The surface of flagellin from Erythrobacteraceae that this binder covered was largely helical, with nonpolar side chains bordered by charged ones. The binder was a 63-residue minibinder that lay across it, mainly through its second helix.

Target sequence: MLKRTDPAAAYKRVDFEALISGCDAQGLVRVCFDDAVAALERALWADAHDRPDIRRKALERAQMGLLTLLSGLDTSQPVSKSLDVFYRSLLARVTNAQKHFNRTAVEMTRDDLKDIAASLLGQPRKAA

Starting binder: MTEIQEMIAFTEREMDETQKLIEEYEAMGKSGEILKKVHDLKFRYNVLGMLLTNRLEDYEDEQ

Computed backbone of the complex, before any changes:
């Protein structure tokens, strides 16, 4: 009898019931950032372990996470234009990593994504 | 596997229905606050679809 006990299972523990039960928009954005960061970290792990199959899939997930973040932008909001540019820039860097994987470039993309998450999610509703 | 695929299909249908609602509200001249709520709902289904798609890919890679 085989059971799943690998560390990657922790990244899949997003509670679908919480998403269905009405996690607010900020929480959904946090899920997208966390998923994209985890995907980039898995791509770095796969590169270090000579697993180009896993690396490719992980980069595809990072692309999906960025596309999902883009889909959540409401162009009627002033801040969304700047975020659109930044997300598209990160998406282009991930797409290039599929063609020409560069460890330092992927690490910088992951760190930039973390910085956006900290700025966006740590600021907007401090007093609320 | 059929369960995950069914959940993905459900999620895609809900996104489509939500997009139709966005278009209806825009045609009615509804305010940005109402449109924001419907866009938030669409985003919710988009996130769910992303996570379900990732889970399906993980399952297929295990085969």
């Amino acid at each position: 009898m085989l059971k799943r006990t690998d560390p990657a299972a922790a990244y899949k523990r997003v509670d679908f019931e919480a998403l269905i039960s009405g996690c607010d928009a900020q929480g959904l954005v946090r899920v997208c950032f966390d998923d994209a960061v985890a995907a980039l970290e898995r791509a770095l792990w796969a590169d270090a372990h000579d697993r180009p199959d896993i690396r490719r899939k992980a980069l595809e997930r990072a692309q999906m996470g960025l596309l999902t973040l883009l889909s959540g932008l409401d162009t009627s909001q002033p801040v969304s234009k700047s975020l659109d540019v930044f997300y598209r820039s990160l998406l282009a860097r991930v797409t290039n990593a599929q063609k020409h994987f560069n460890r330092t470039a992927v690490e910088m993309t992951r760190d930039d994504l973390k910085d956006i998450a900290a700025s966006l999610l740590g600021q907007p509703r401090k007093a609320a | 596997m059929t369960e995950i695929q069914e959940m993905i299909a459900f999620t895609e249908r809900e996104m489509d229905e939500t997009q139709k609602l966005i278009e209806e509200y825009e045609a009615m001249g509804k305010s940005g606050e109402i449109l924001k709520k419907v866009h938030d709902l669409k985003f919710r289904y988009n996130v769910l679809g992303m996570l379900l798609t990732n889970r399906l890919e993980d399952y297929e890679d295990e085969q």

All structures and outcomes here were computed, and none was tested by experiment. Each variant was compared with the parent sequence, meaning the best design up to that point, which stayed in place unless a variant improved on it.

## Variant 1: E6K

Once E6K was introduced, the predicted interaction stayed about the same. Neither side chain at this position in the binder's first helix made steady contact with the target, which probably explains why reversing the charge mattered so little.

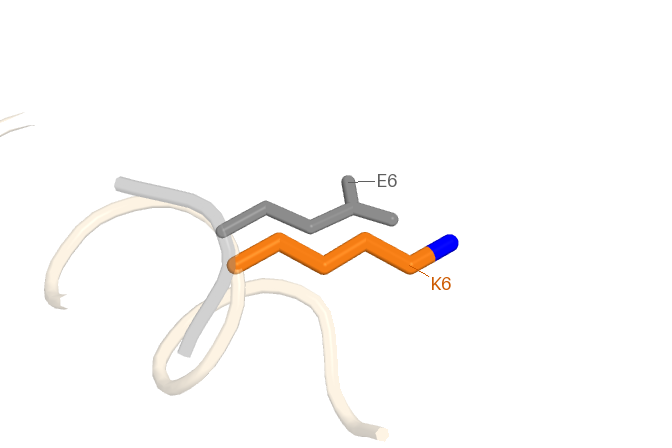
E6K, with the old side chain gray and the new one orange; target residues, blue in these close-ups, are too distant to appear. Here and below, any dashes link polar atoms that lie close in one sampled model; the text counts only contacts that most of the models share.

## Variant 2: M7R/E12K

The M7R/E12K variant seemed, in the prediction, to bind far more strongly than the parent sequence. Neither original first-helix residue had steadily touched the target. R7 now formed a salt bridge with target E17, while binder K12 remained out of contact.

The pose also shifted. Binder F10, L51 and T53 gained contact with target E17, I20 and M64, respectively. Binder R44 lost its hydrogen bond to the backbone of target C23, and binder L48 left target F16. The new charge pair may have helped, but neither replacement was tested alone. Both were carried forward as the new parent sequence.

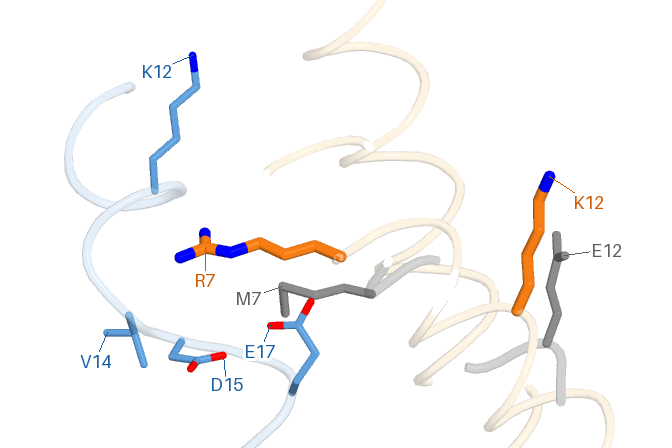
M7R/E12K near target K12, V14, D15 and E17, with the old binder laid onto the new pose.

## Variant 3: F43Y

Given F43Y, the binder was expected to bind far worse. F43, in the second helix, sat against target L28, V29, C32, T68 and G72. Tyrosine kept those contacts, although binder V47 lost touch with target T68. The contacts hardly explain so large a drop, but the added hydroxyl may have been costly to fit into a mostly nonpolar patch.

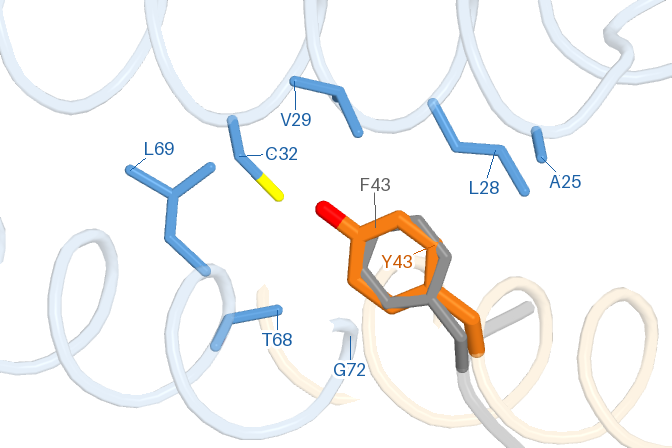
F43Y among target L28, V29, C32, T68 and G72.

## Variant 4: E6D/F43H

Bearing E6D/F43H, the binder had much weaker predicted binding. Position 6 still made no steady contact. H43 touched target T68 and G72 and hydrogen-bonded to the T68 backbone, but lost L28, V29 and C32. The smaller, more polar ring was the likelier cause, though it was not tested alone.

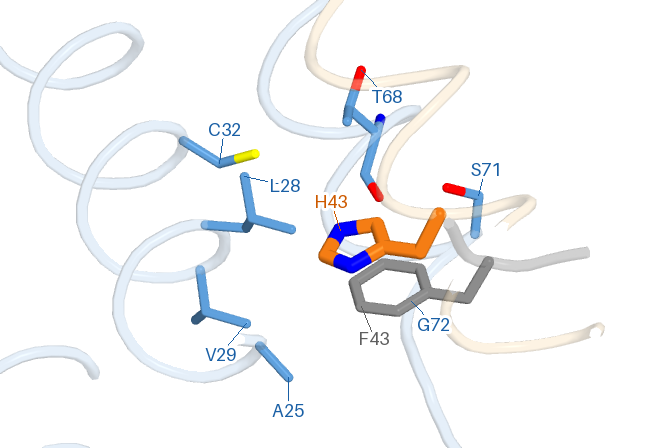
F43H near target L28, V29, C32, T68 and G72.

## Variant 5: A9E/T53V

With A9E/T53V in place, the modelled interaction persisted essentially unaltered. Binder position 9 stayed clear of the target, and V53 rested against target M64 as threonine had. Valine resembles threonine in shape, which suggests that this contact did not need the hydroxyl.

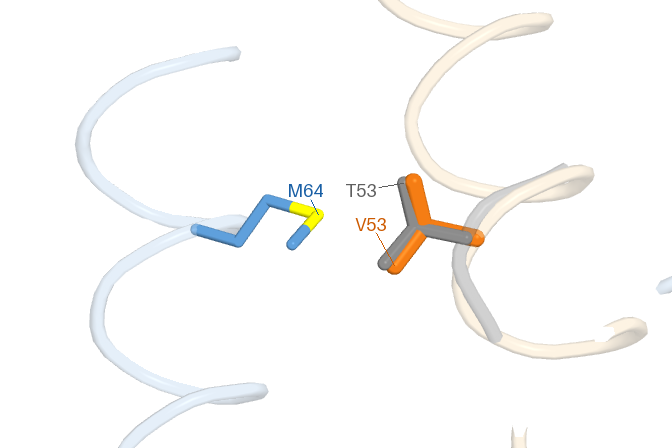
T53V beside target M64.

## Variant 6: F10K/N54W

The F10K/N54W variant was predicted to bind less strongly than the parent sequence. K10 kept phenylalanine's contact with target E17. W54 retained a hydrogen bond to target D35, touched R61 and reached M64, but lost the backbone hydrogen bond with R61.

Binder E57 and D58 also lost their salt bridges to target R61, and binder V47 left target T68. The bulky indole may have disrupted this polar network, although F10K could have contributed.

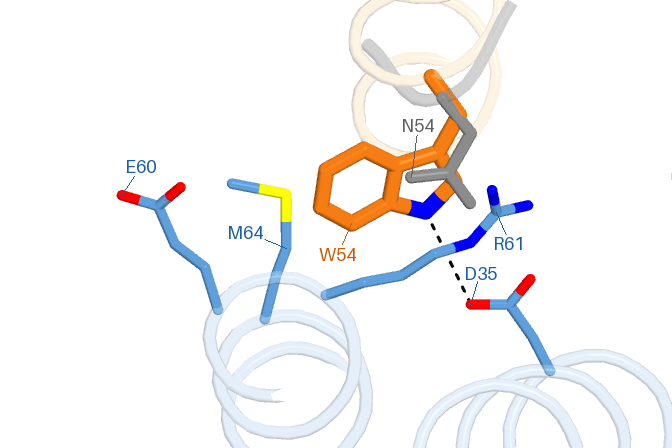
N54W near target D35, E60, R61 and M64.

## Variant 7: E6A/F43A

When the binder was given E6A/F43A, its expected binding fell sharply. Position 6 remained out of contact, while A43 only grazed target G72, presumably leaving the ring's site unfilled. Binder R7 gained contact with target F16, and binder R55 came near the like-charged target R61.

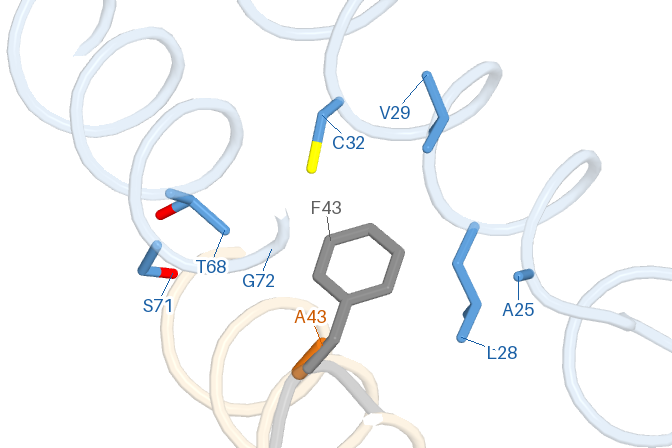
F43A facing target L28, V29, C32, T68 and G72.

## Variant 8: H39Y/F43Y

Carrying H39Y/F43Y, the binder was computed to bind much less strongly. Binder H39 had hydrogen-bonded to the backbone of L73, in a target loop. Y39 kept that bond and added backbone hydrogen bonds and packing at target G72 and D74, while Y43 lost target C32. Binder R7 again met target F16, and binder R55 neared target R61. The extra loop contacts did not rescue a design containing F43Y.

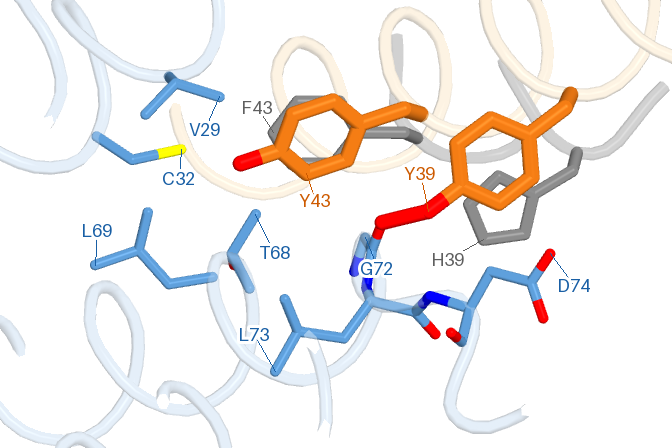
H39Y/F43Y near target V29, C32, T68, G72, L73 and D74.

## Variant 9: H39S/F43N

Once H39S/F43N was introduced, the predicted interaction weakened greatly. S39 lost the bond to the target loop, and N43 merely brushed target L28, T68 and G72. Binder N46 lost its hydrogen bond to target S71, and binder V47 its contact with T68. These small polar side chains probably left too much surface uncovered.

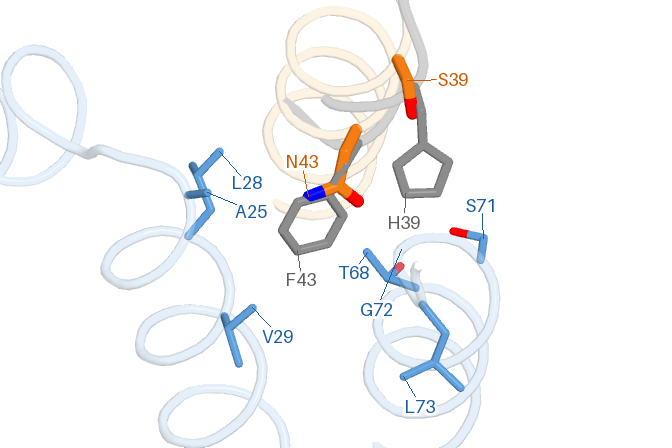
H39S/F43N near target L28, T68, S71, G72 and L73.

## Variant 10: E6D/T53D

The E6D/T53D variant appeared to have lower predicted affinity than the parent sequence. D6 made no steady contact, and D53 scarcely reached target M64. Since threonine and valine had both packed there, a carboxylate plausibly suited this nonpolar neighbor poorly, though the replacements were not separated.

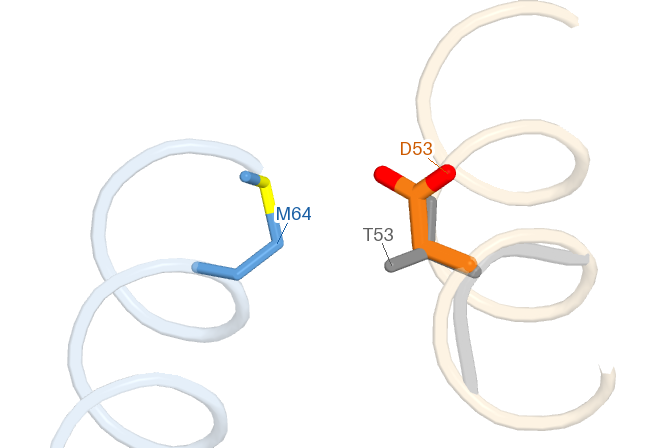
T53D beside target M64.

## Variant 11: R44N/R55E

Given R44N/R55E, the binder was expected to bind worse. Binder R44 had lain against target I20 and L28 and hydrogen-bonded to the I20 backbone; the shorter asparagine kept only L28. E55 largely gave up arginine's contact with target F16, which binder R7 now touched. Either replacement could have caused the decline.

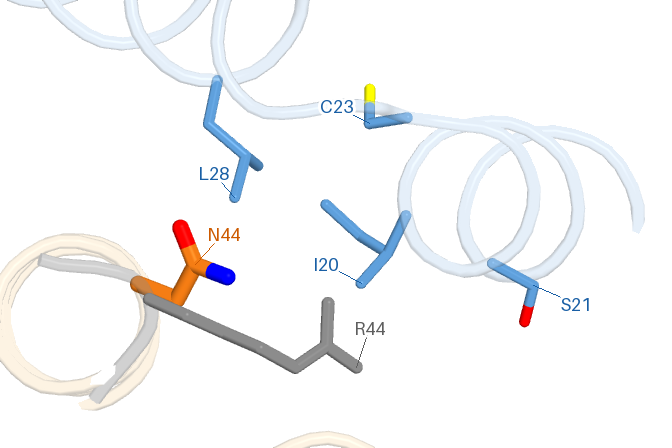
R44N near target I20, S21, C23 and L28.

## Variant 12: F10K/M50T

Bearing F10K/M50T, the binder showed far weaker modelled binding. K10 lost target E17. Binder M50 had stretched across target C32, D35 and M64, whereas threonine kept only M64 and added a hydrogen bond to T68. The pose shifted, and binder T53 left M64. Methionine's long, flexible side chain may have been needed to span this surface, although F10K's share was unknown.

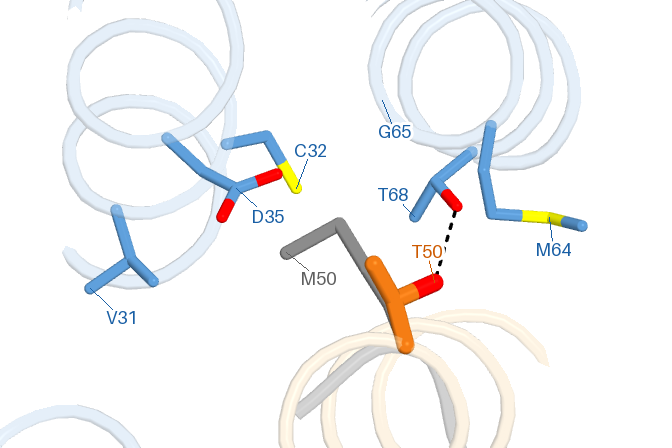
M50T among target V31, C32, D35, M64 and T68.

## Variant 13: F43M

With F43M introduced, the computed interaction became much weaker. Methionine reached target L28 and G72 but lost V29, C32 and T68, and binder V47 also lost T68. Nonpolar character alone was apparently insufficient without the broad, flat ring.

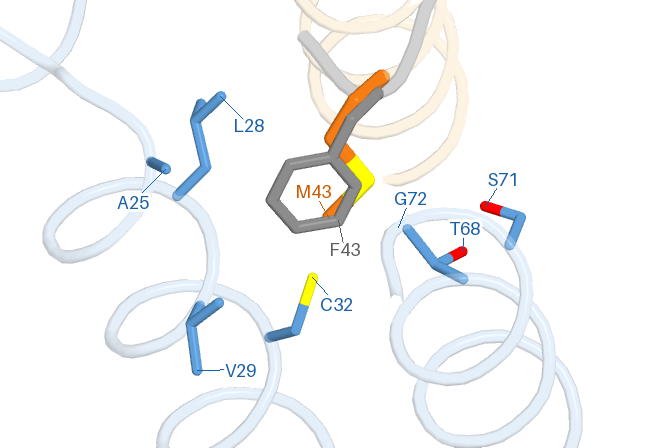
F43M among target L28, V29, C32, T68 and G72.

## Variant 14: V47D

The V47D variant was predicted to bind far less strongly than the parent sequence. Binder V47 had nestled against target L28, C32 and T68. With aspartate, the complex could not be modelled reliably, so its contacts were unknown. Burying a charge in this mostly nonpolar site would probably have been costly.

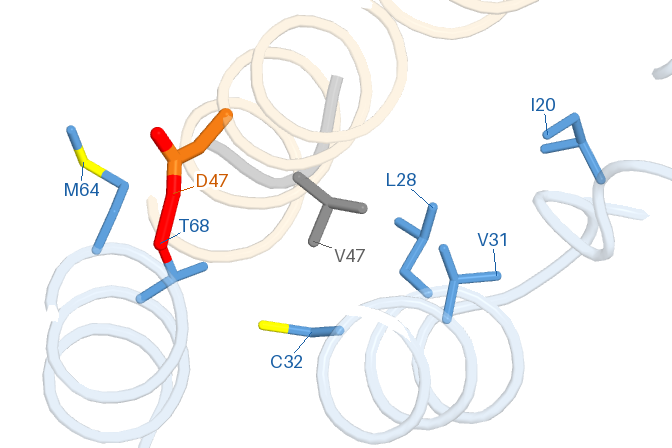
V47D near target L28, V31, C32, M64 and T68.

## Variant 15: F43W

When given F43W, the binder was likely, by the prediction, to bind far worse. Tryptophan kept target L28, V29, C32 and G72, and hydrogen-bonded to S71 and the T68 backbone. However, binder N46 lost its own bond to target S71, binder V47 lost target T68, and binder R44 lost its packing against target I20. The larger ring seemed to make its contacts at its neighbors' expense.

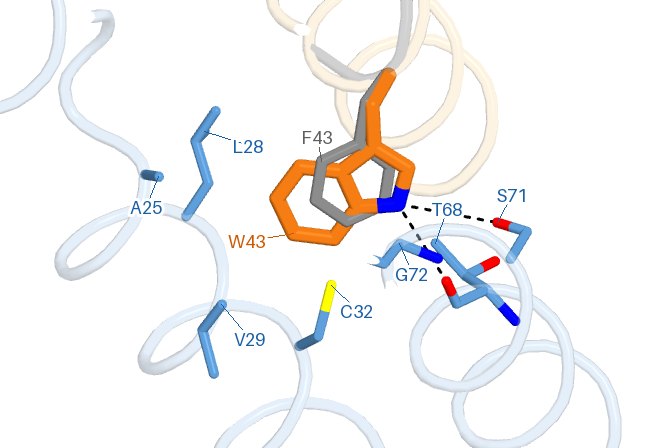
F43W near target L28, V29, C32, T68, S71 and G72, with the old binder laid onto the new pose.

## Variant 16: F10L/R44E

Carrying F10L/R44E, the binder had weaker predicted binding. L10 lost target E17, and E44 kept target L28 but lost I20. Binder H39 gained a hydrogen bond to the backbone of target S71, and binder N54 gained one to target R61. As in variant 11, replacing R44 accompanied a decline, but a second replacement obscured the cause.

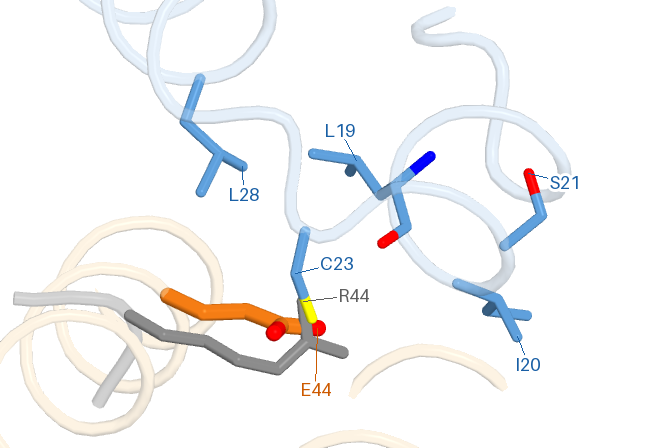
R44E near target L19, I20, C23 and L28.

## Variant 17: R55K

Once R55K was introduced, the predicted interaction strengthened. Binder R55 had leaned on target F16, whereas lysine made no steady contact. Binder F10 also left target E17, and binder R44 and L51 stopped packing against target I20. These losses do not explain the gain. R55K was carried forward into the new parent sequence.

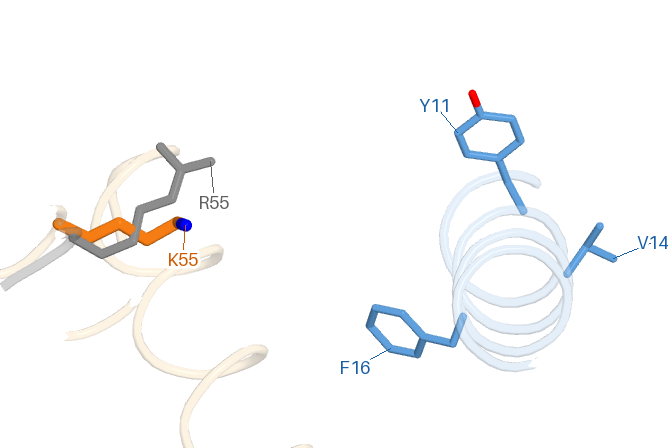
R55K near target Y11, V14 and F16.

## Variant 18: K36R/D58E

The K36R/D58E variant seemed, as modelled, to bind less strongly than the parent sequence. R36 lost lysine's salt bridge with target D74. E58 paired with target K12 instead of R61, and binder N54 lost its backbone hydrogen bond with R61. Both replacements preserved charge, so side-chain reach and geometry probably mattered.

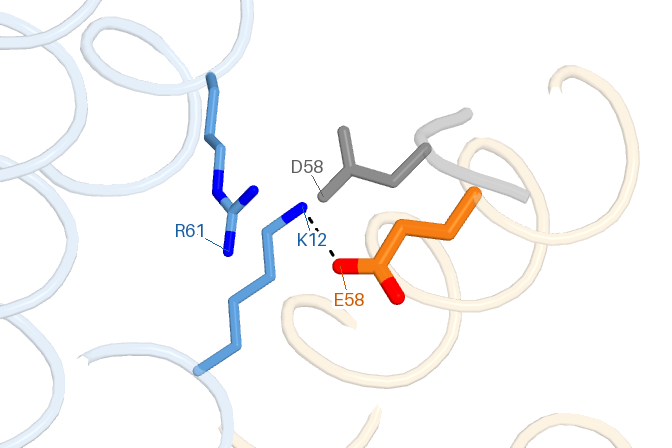
D58E with target K12 and R61.

## What the target wanted

The best design was variant 17, carrying M7R/E12K/R55K. It had a confidently modelled interface and was predicted to bind far better than the start.

Final binder: MTEIQERIAFTKREMDETQKLIEEYEAMGKSGEILKKVHDLKFRYNVLGMLLTNKLEDYEDEQ

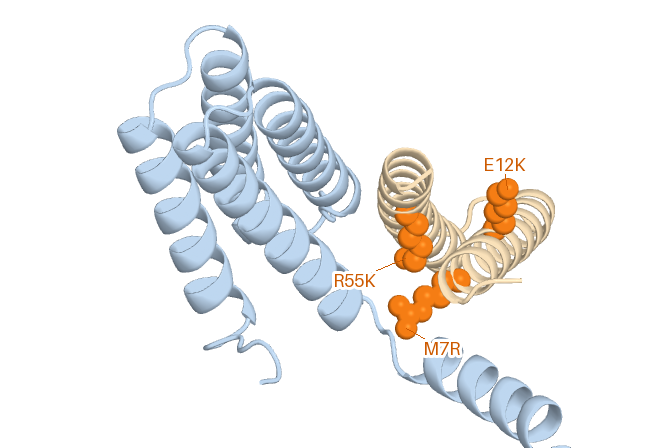
The final complex, with the target pale blue, the binder pale orange and the side chains changed from the start as orange spheres.

The predictions favored a nonpolar core on the binder's second helix: F43 and V47 against target L28, C32 and T68, and the long M50 reaching target M64. Position 43 called specifically for phenylalanine, since every variant with a smaller, larger, more polar or more flexible residue there fared far worse. Position 53 accepted threonine or valine.

Around that core, the predictions favored keeping the polar partners: binder K36 with target D74, H39 with the target L73 backbone, N46 with target S71, N54 with target D35 and R61, and E57 and D58 with target R61. They also favored retaining binder R44. Most of this evidence came from paired replacements, so it was less certain. R7, K12 and K55 were favored on the binder, although none was among the final interface's steady contacts.

The changes to avoid, according to the predictions, were aspartate at binder position 47 and probably 53, and probably also a short side chain at 50 or a bulky one at 54. New hydrogen bonds did not make up for disturbed packing in the core.